# Fitting a helical minibinder to the strands of an NrnB phosphodiesterase

Target sequence: MNQQMNVQVYGGSIARMEGQVFASLYVGQHVENEAEQNAKGIEIMKVSCDEKVYEDMNASKYPFDAVISVRLKKAGGGKMGQHCVGIQVARPARETSKAS

Starting binder sequence: MTLFQKFKKANAEMVKKEGKLLSYDERKALMRDIAREMIAEKLEEKGIEGEEGLREFLYLDDFFMQYFDDKMVEFEEEQENQ

This is the structural model for those sequences.
Amino acid sequence: MNQQMNVQVYGGSIARMEGQVFASLYVGQHVENEAEQNAKGIEIMKVSCDEKVYEDMNASKYPFDAVISVRLKKAGGGKMGQHCVGIQVARPARETSKAS
Amino acid sequence: MTLFQKFKKANAEMVKKEGKLLSYDERKALMRDIAREMIAEKLEEKGIEGEEGLREFLYLDDFFMQYFDDKMVEFEEEQENQ
């Protein structure tokens, strides 16, 4: 079952080992309720992804907004993990010209 | 031998000796130790030392859990069928 998530994509990594490819995205989501979540700013996550997702990630500027498609994938120990199977650049908001 | 093949061999030897299966955490520790040994051997063969060598260990740690969990799905199913 795929779910879509709105994220900021900071980058990705890829490793090739023993004829297999392992790829990941580094994504972030703004903390919606800092008091309840005991967190501030952006929550960063490393999410495994298909090689195609990594290869399709060719933004001119990082970070960028995207919608990622994530499915549950079996992991060891009877756990379930998230795995990104698709990435779609979010409809661009206007690039702000605010002073940083 | 691949990391997973070495793991399976070492795991089987320990299970035979102990008379019981290893836990998920014990398997994780075993495979990580084997992976670190493989890196250490590779670095020694190439004469890589110091900070460059440390970066190789850190790189492996970056994707180790992804590799481990991928292999454990198959391995755990095999264990349940025995």

The target is a Cellvibrionaceae oligoribonuclease NrnB/cAMP/cGMP phosphodiesterase of the DHH superfamily, or possibly one domain of it. The site is mostly strand, with a nonpolar patch at target A15, M17 and F22, and loop positions at target E18 and G77.

The 82-residue binder meets this surface mainly through helix 3. Its N-terminus lies by target E18, and helix 2 reaches target G76 and G77. All structures and outcomes here are computed predictions, with no affinity measurements behind them. Each variant is compared with the parent sequence, meaning the best design so far.

## Helix 3 and the N-terminus

Q: What does D69Q, in helix 3, do?

A: It ranks better and becomes the parent sequence. Both side chains rest against target A75, but glutamine gives up a hydrogen bond to the target G76 backbone. Meanwhile, binder Y24 gains a hydrogen bond to the target A75 backbone and contact with target K79, so the benefit may be indirect.

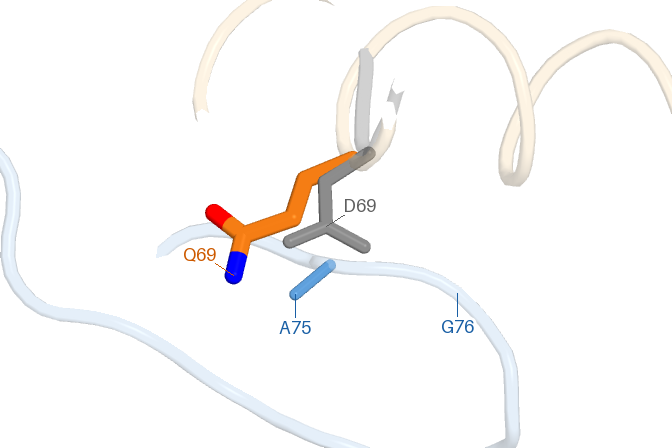
D69Q beside target A75 and G76, with the old side chain gray, the new one orange and target residues blue. Each close-up shows one of several predicted models, with close polar atoms joined by dashes; the text goes by what most predictions agree on, which may be fewer bonds.

Q: How does I39V/D62L/F63Y, spanning helices 2 and 3, compare?

A: Predicted affinity is about the same, so the parent sequence stays. Binder L62 loses the aspartate's salt bridge to target K46 and hydrogen bond to target Y26. Binder Y63 keeps target A15, M17 and F22 but leaves S13 and I14, while binder Y59 shifts its hydrogen bond from the backbone of target I14 to that of R16. Binder position 39 makes no lasting contact. Gains and losses may cancel.

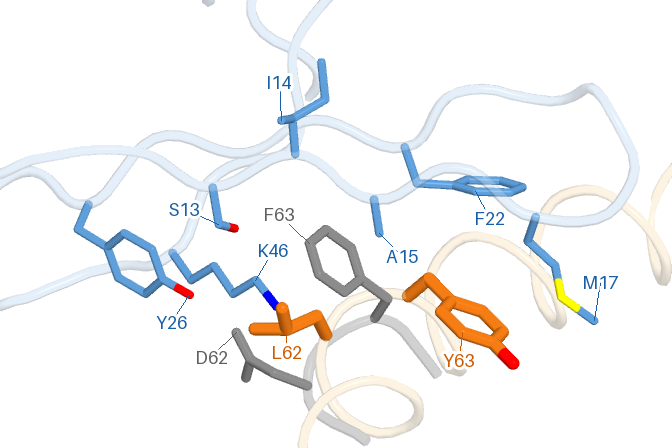
F63Y and D62L among target S13, I14, A15, M17, F22, Y26 and K46.

Q: What happens with T2I/L3F/E76N, near the two ends of the binder?

A: The variant scores far below the parent sequence. Previously, binder T2 and L3 engage target E18, while binder E76 lies against target G76 and hydrogen-bonds to the G77 backbone. The variant cannot be placed reliably on the target, and no single mutation can be blamed.

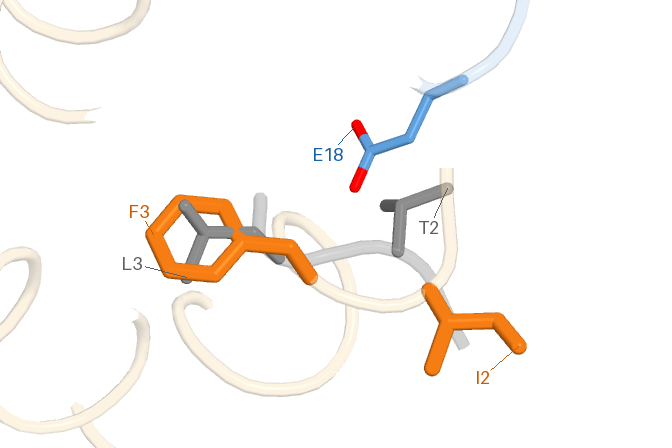
L3F and T2I near target E18, with the variant overlaid on the earlier design's pose.

## Around the nonpolar patch

Q: What about K20R/F63Y/M65P?

A: The modelled interaction gets stronger, and all three mutations are carried forward. Binder Y63 again covers target A15, M17 and F22, and binder Y59 again bonds to the target R16 backbone. Binder L3 picks up target M17, while binder D62 loses its hydrogen bonds to target Y26 and K46. Binder positions 20, in a loop, and 65, in helix 3, make no consistent target contact. Proline often bends a helix, but its share of the gain is unknown.

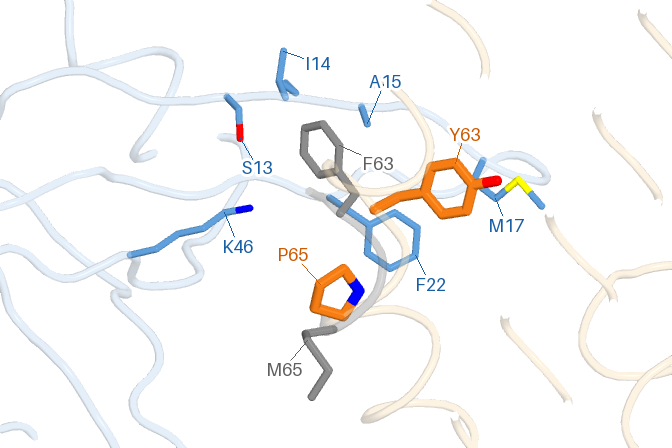
F63Y and M65P with target S13, I14, A15, M17, F22 and K46.

Q: How does Y59F, which removes a hydroxyl from helix 3, fare?

A: Predicted affinity is much lower. The ring still touches target A15 but cannot hydrogen-bond to the target R16 backbone, and binder Q66 also loses its bond to the target A23 backbone. The hydroxyl probably helps hold the helix in place along the strand.

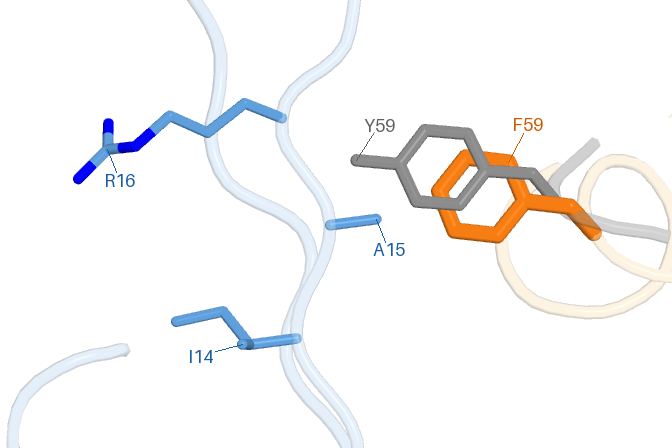
Y59F next to target I14, A15 and R16.

Q: What comes of Y63R/Y67D, a helical turn apart?

A: This variant ranks far worse. In the parent sequence both rings cover target M17 and F22, and binder Y67 also hydrogen-bonds to target E18. No dependable bound arrangement emerges after the change. Charged groups likely suit the nonpolar patch poorly, and aspartate could repel target E18.

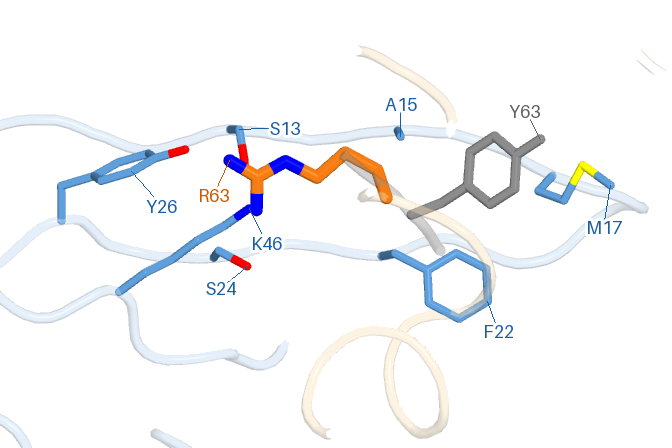
Y63R superimposed on the earlier design's pose, near target residues including A15, M17 and F22.

## The flanks of the site

Q: Where does T2K/D62N/V73Q land?

A: It lands far below the parent sequence. Binder K2 trades packing against target E18 for a hydrogen bond through its own backbone, and binder position 62 remains marginal. Binder Q73 loses valine's contact with target A75 but bonds to the target G76 backbone. Binder Q66 also loses its hydrogen bonds to target A23 and S24. The helix may sit differently, though the responsible mutation is unclear.

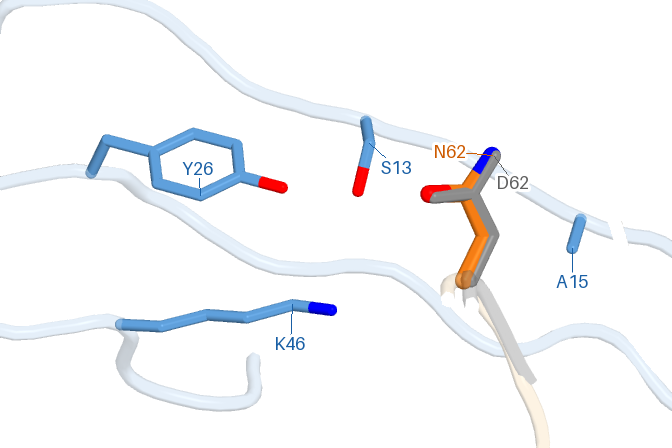
D62N with target S13, A15, Y26 and K46.

Q: What is the effect of Y24H, in helix 2?

A: The variant is expected to be a much weaker binder. Histidine still lies against target G76 and G77, but loses tyrosine's hydrogen bond to the target A75 backbone and its contact with target K79. The shorter side chain apparently cannot span this stretch.

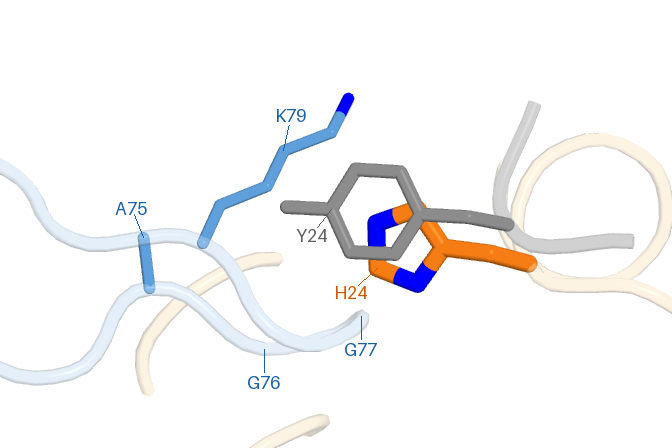
Y24H beside target A75, G76, G77 and K79.

## The strand around target A15

Q: What does the reversion Y63F do?

A: It ranks worse. Phenylalanine leaves target M17 and picks up S13, I14 and A23. Binder D62 regains polar contacts with target Y26 and K46, but binder Y59 and Q66 lose their bonds to the target backbone. This single mutation shows that tyrosine is preferred in this background, perhaps because it positions its neighbors.

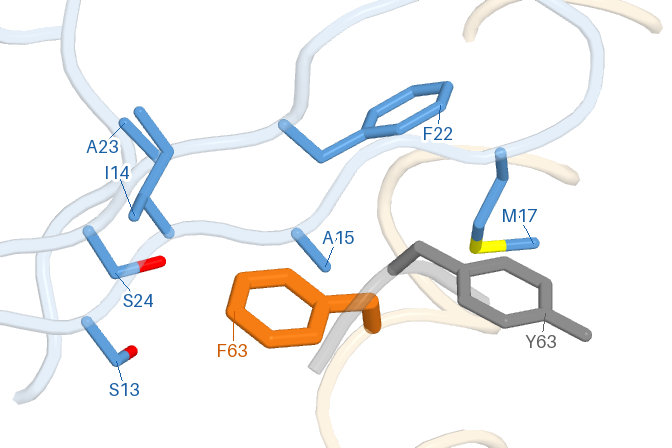
Y63F among target S13, I14, A15, M17, F22, A23 and S24.

Q: And Y59F/Y63L?

A: The modelled interaction gets much weaker. Binder F59 no longer holds any stable target contact, and binder L63 touches target I14 and A15 while leaving M17 and F22. Y59F is already costly alone, so leucine's contribution is uncertain, although it covers less of the patch.

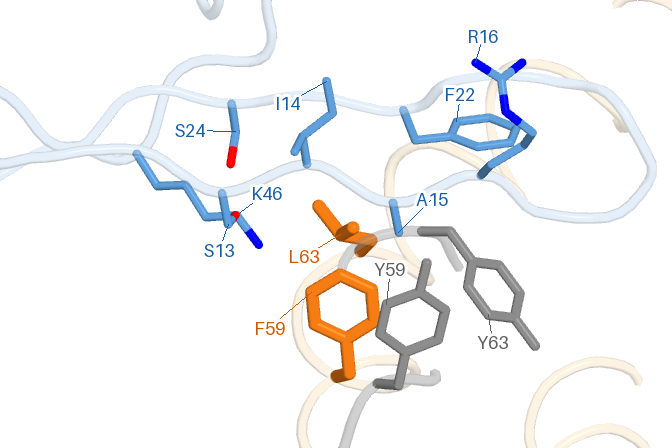
Y63L and Y59F near target residues including I14, A15, R16 and F22.

## The C-terminal part of helix 3

Q: How does E76Q compare?

A: It scores far below the parent sequence. Glutamate rests on target G76 and hydrogen-bonds to the G77 backbone, whereas the glutamine variant has no trustworthy placement. The two side chains are similar in size, which suggests that the charged carboxylate matters, perhaps as a hydrogen-bond acceptor in this lysine-rich part of the target.

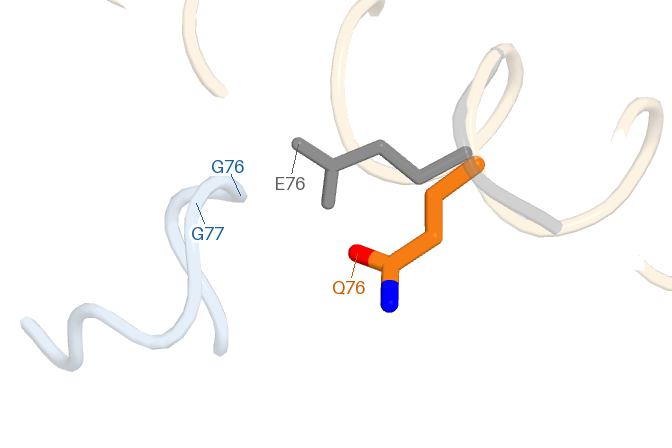
E76Q by target G76 and G77, overlaid on the earlier design's pose.

Q: What follows from Y59T/D70R/K71L?

A: Predicted affinity is far lower. Binder T59 loses target A15 and R16. Binder R70 exchanges a salt bridge with target K73 for a hydrogen bond to target Q20 and contact with F22, while binder position 71 loses a glancing touch on target Q20. Binder L3 and Y63 also come off target M17. Losing the tyrosine could explain much of this, but its effect is not isolated.

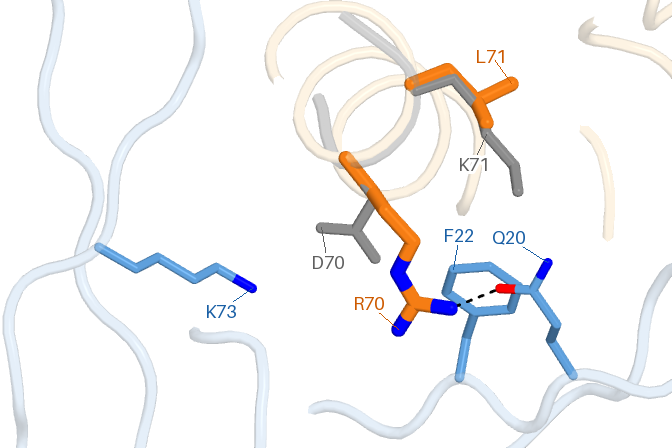
D70R and K71L with target Q20, F22 and K73.

Q: How does D70E/K71D/E76Y fare?

A: It ranks far worse. The mutations alter the partners of target K73 and G77, and the resulting complex is too uncertain to read new contacts from. The result fits a need for glutamate at binder position 76, though the other two mutations may contribute.

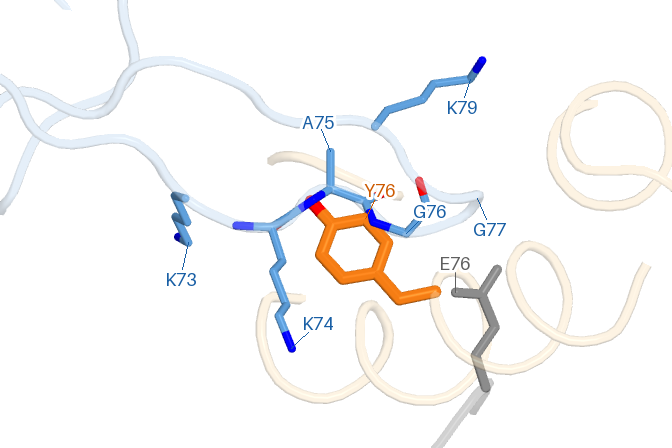
E76Y laid over the earlier design's pose, beside target K73 through G77 and K79.

## The middle of helix 3

Q: What happens with D61N/Y63R?

A: The modelled interaction becomes far weaker. Binder R63 keeps only target A15, giving up M17 and F22, and binder L3 also loses target M17. Binder position 61 merely loses a faint contact with target K46. Uncovering the nonpolar patch is the likelier cause, and the bonds that binder D62 regains with target Y26 and K46 do not make up for it.

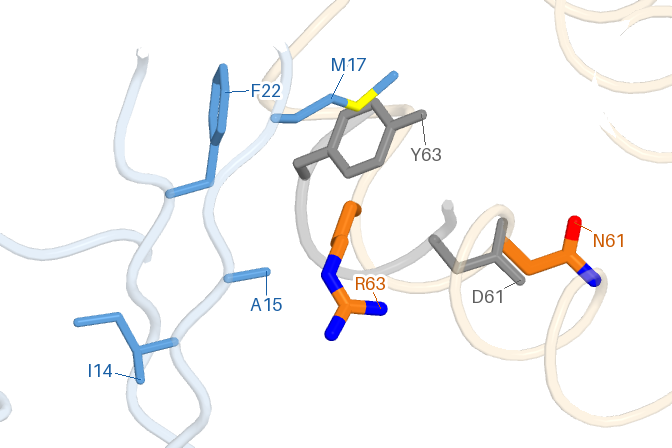
Y63R and D61N with target I14, A15, M17 and F22.

Q: What happens with L54E/D62L?

A: The variant scores above the parent sequence and replaces it. Binder D62 only grazes the target at this stage, whereas leucine settles against target A15, a plausible nonpolar match. In the earlier, neutral variant containing D62L, the aspartate had a salt bridge to lose. Binder position 54 has no persistent target contact before or after, but an indirect contribution remains possible.

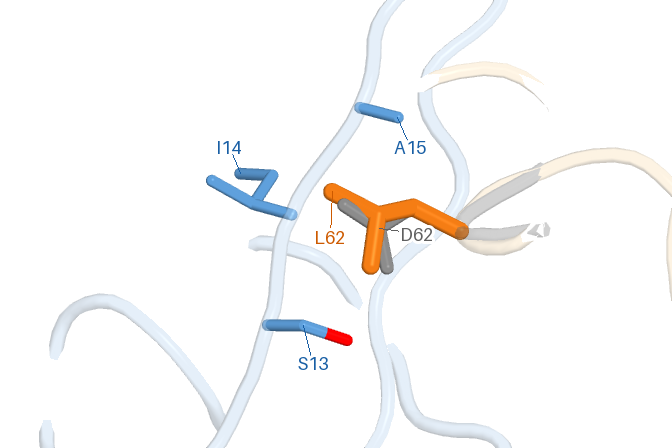
D62L next to target S13, I14 and A15.

Q: Where does Y59M/Y63V/Q66W rank?

A: It ranks far worse. Binder M59 loses the bond to the target R16 backbone and only brushes target A15, which binder L62 also leaves. Binder V63 still reaches the nonpolar patch. Binder W66 keeps target F22, S24 and S48 and adds K46, but drops the bond to A23. Position 59 is again a suspect, without being separable from the others.

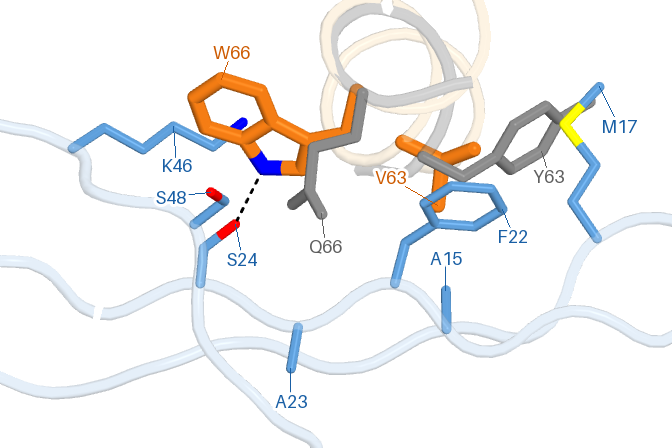
Q66W and Y63V among target A15, M17, F22, A23, S24, K46 and S48.

Q: What does Q66F do by itself?

A: Predicted affinity is essentially unchanged, and the parent sequence keeps glutamine. Phenylalanine loses the hydrogen bonds to target S24 and the A23 backbone, but retains target F22 and S48 and adds K46. The backbone of binder L62 also bonds to target K46. The new contacts seem to offset the lost ones.

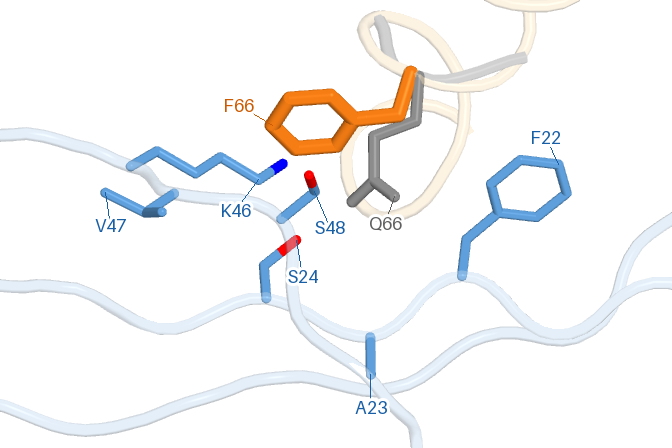
Q66F with target F22, A23, S24, K46, V47 and S48.

## What this target wants from a binder

The best design carries K20R/L54E/D62L/F63Y/M65P/D69Q. It ranks far better than the start, and its interface is predicted with confidence.

Final binder sequence: MTLFQKFKKANAEMVKKEGRLLSYDERKALMRDIAREMIAEKLEEKGIEGEEGEREFLYLDLYFPQYFQDKMVEFEEEQENQ

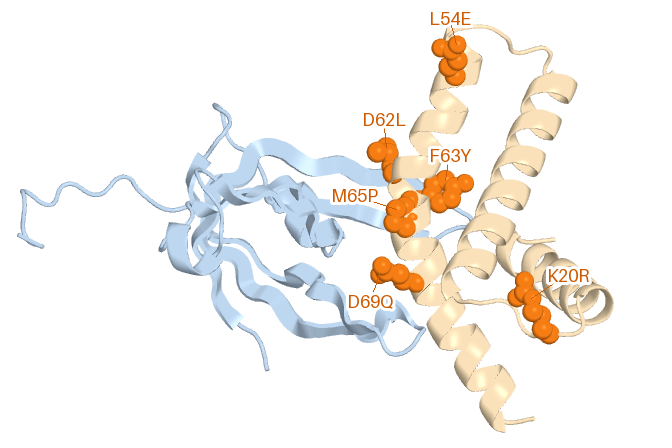
The final complex, with the target pale blue, the binder pale orange and side chains that differ from the start as orange spheres.

The predictions favor covering target A15, M17 and F22 with aromatic and aliphatic side chains. Binder Y63 and Y67 do this, flanked by L3 and L62, and tyrosine outranks phenylalanine at position 63.

They also favor side chains that hydrogen-bond to the target backbone: binder Y59 to target R16, binder Y24 to target A75, and binder E76 to target G77. Even the modest mutations Y59F, Y24H and E76Q each sharply lower predicted affinity. Binder position 66 is more flexible, accepting either glutamine's hydrogen bonds or phenylalanine's packing. Binder D70 pairs with target K73 and binder V73 rests on target K74 and A75, although neither is tested alone.

The changes to avoid, by these predictions, are removing the hydroxyl at binder position 59, shortening the tyrosine at 24 and neutralizing the glutamate at 76. Charged residues at binder positions 63 and 67 also look unfavorable, though that evidence comes only from combined mutations.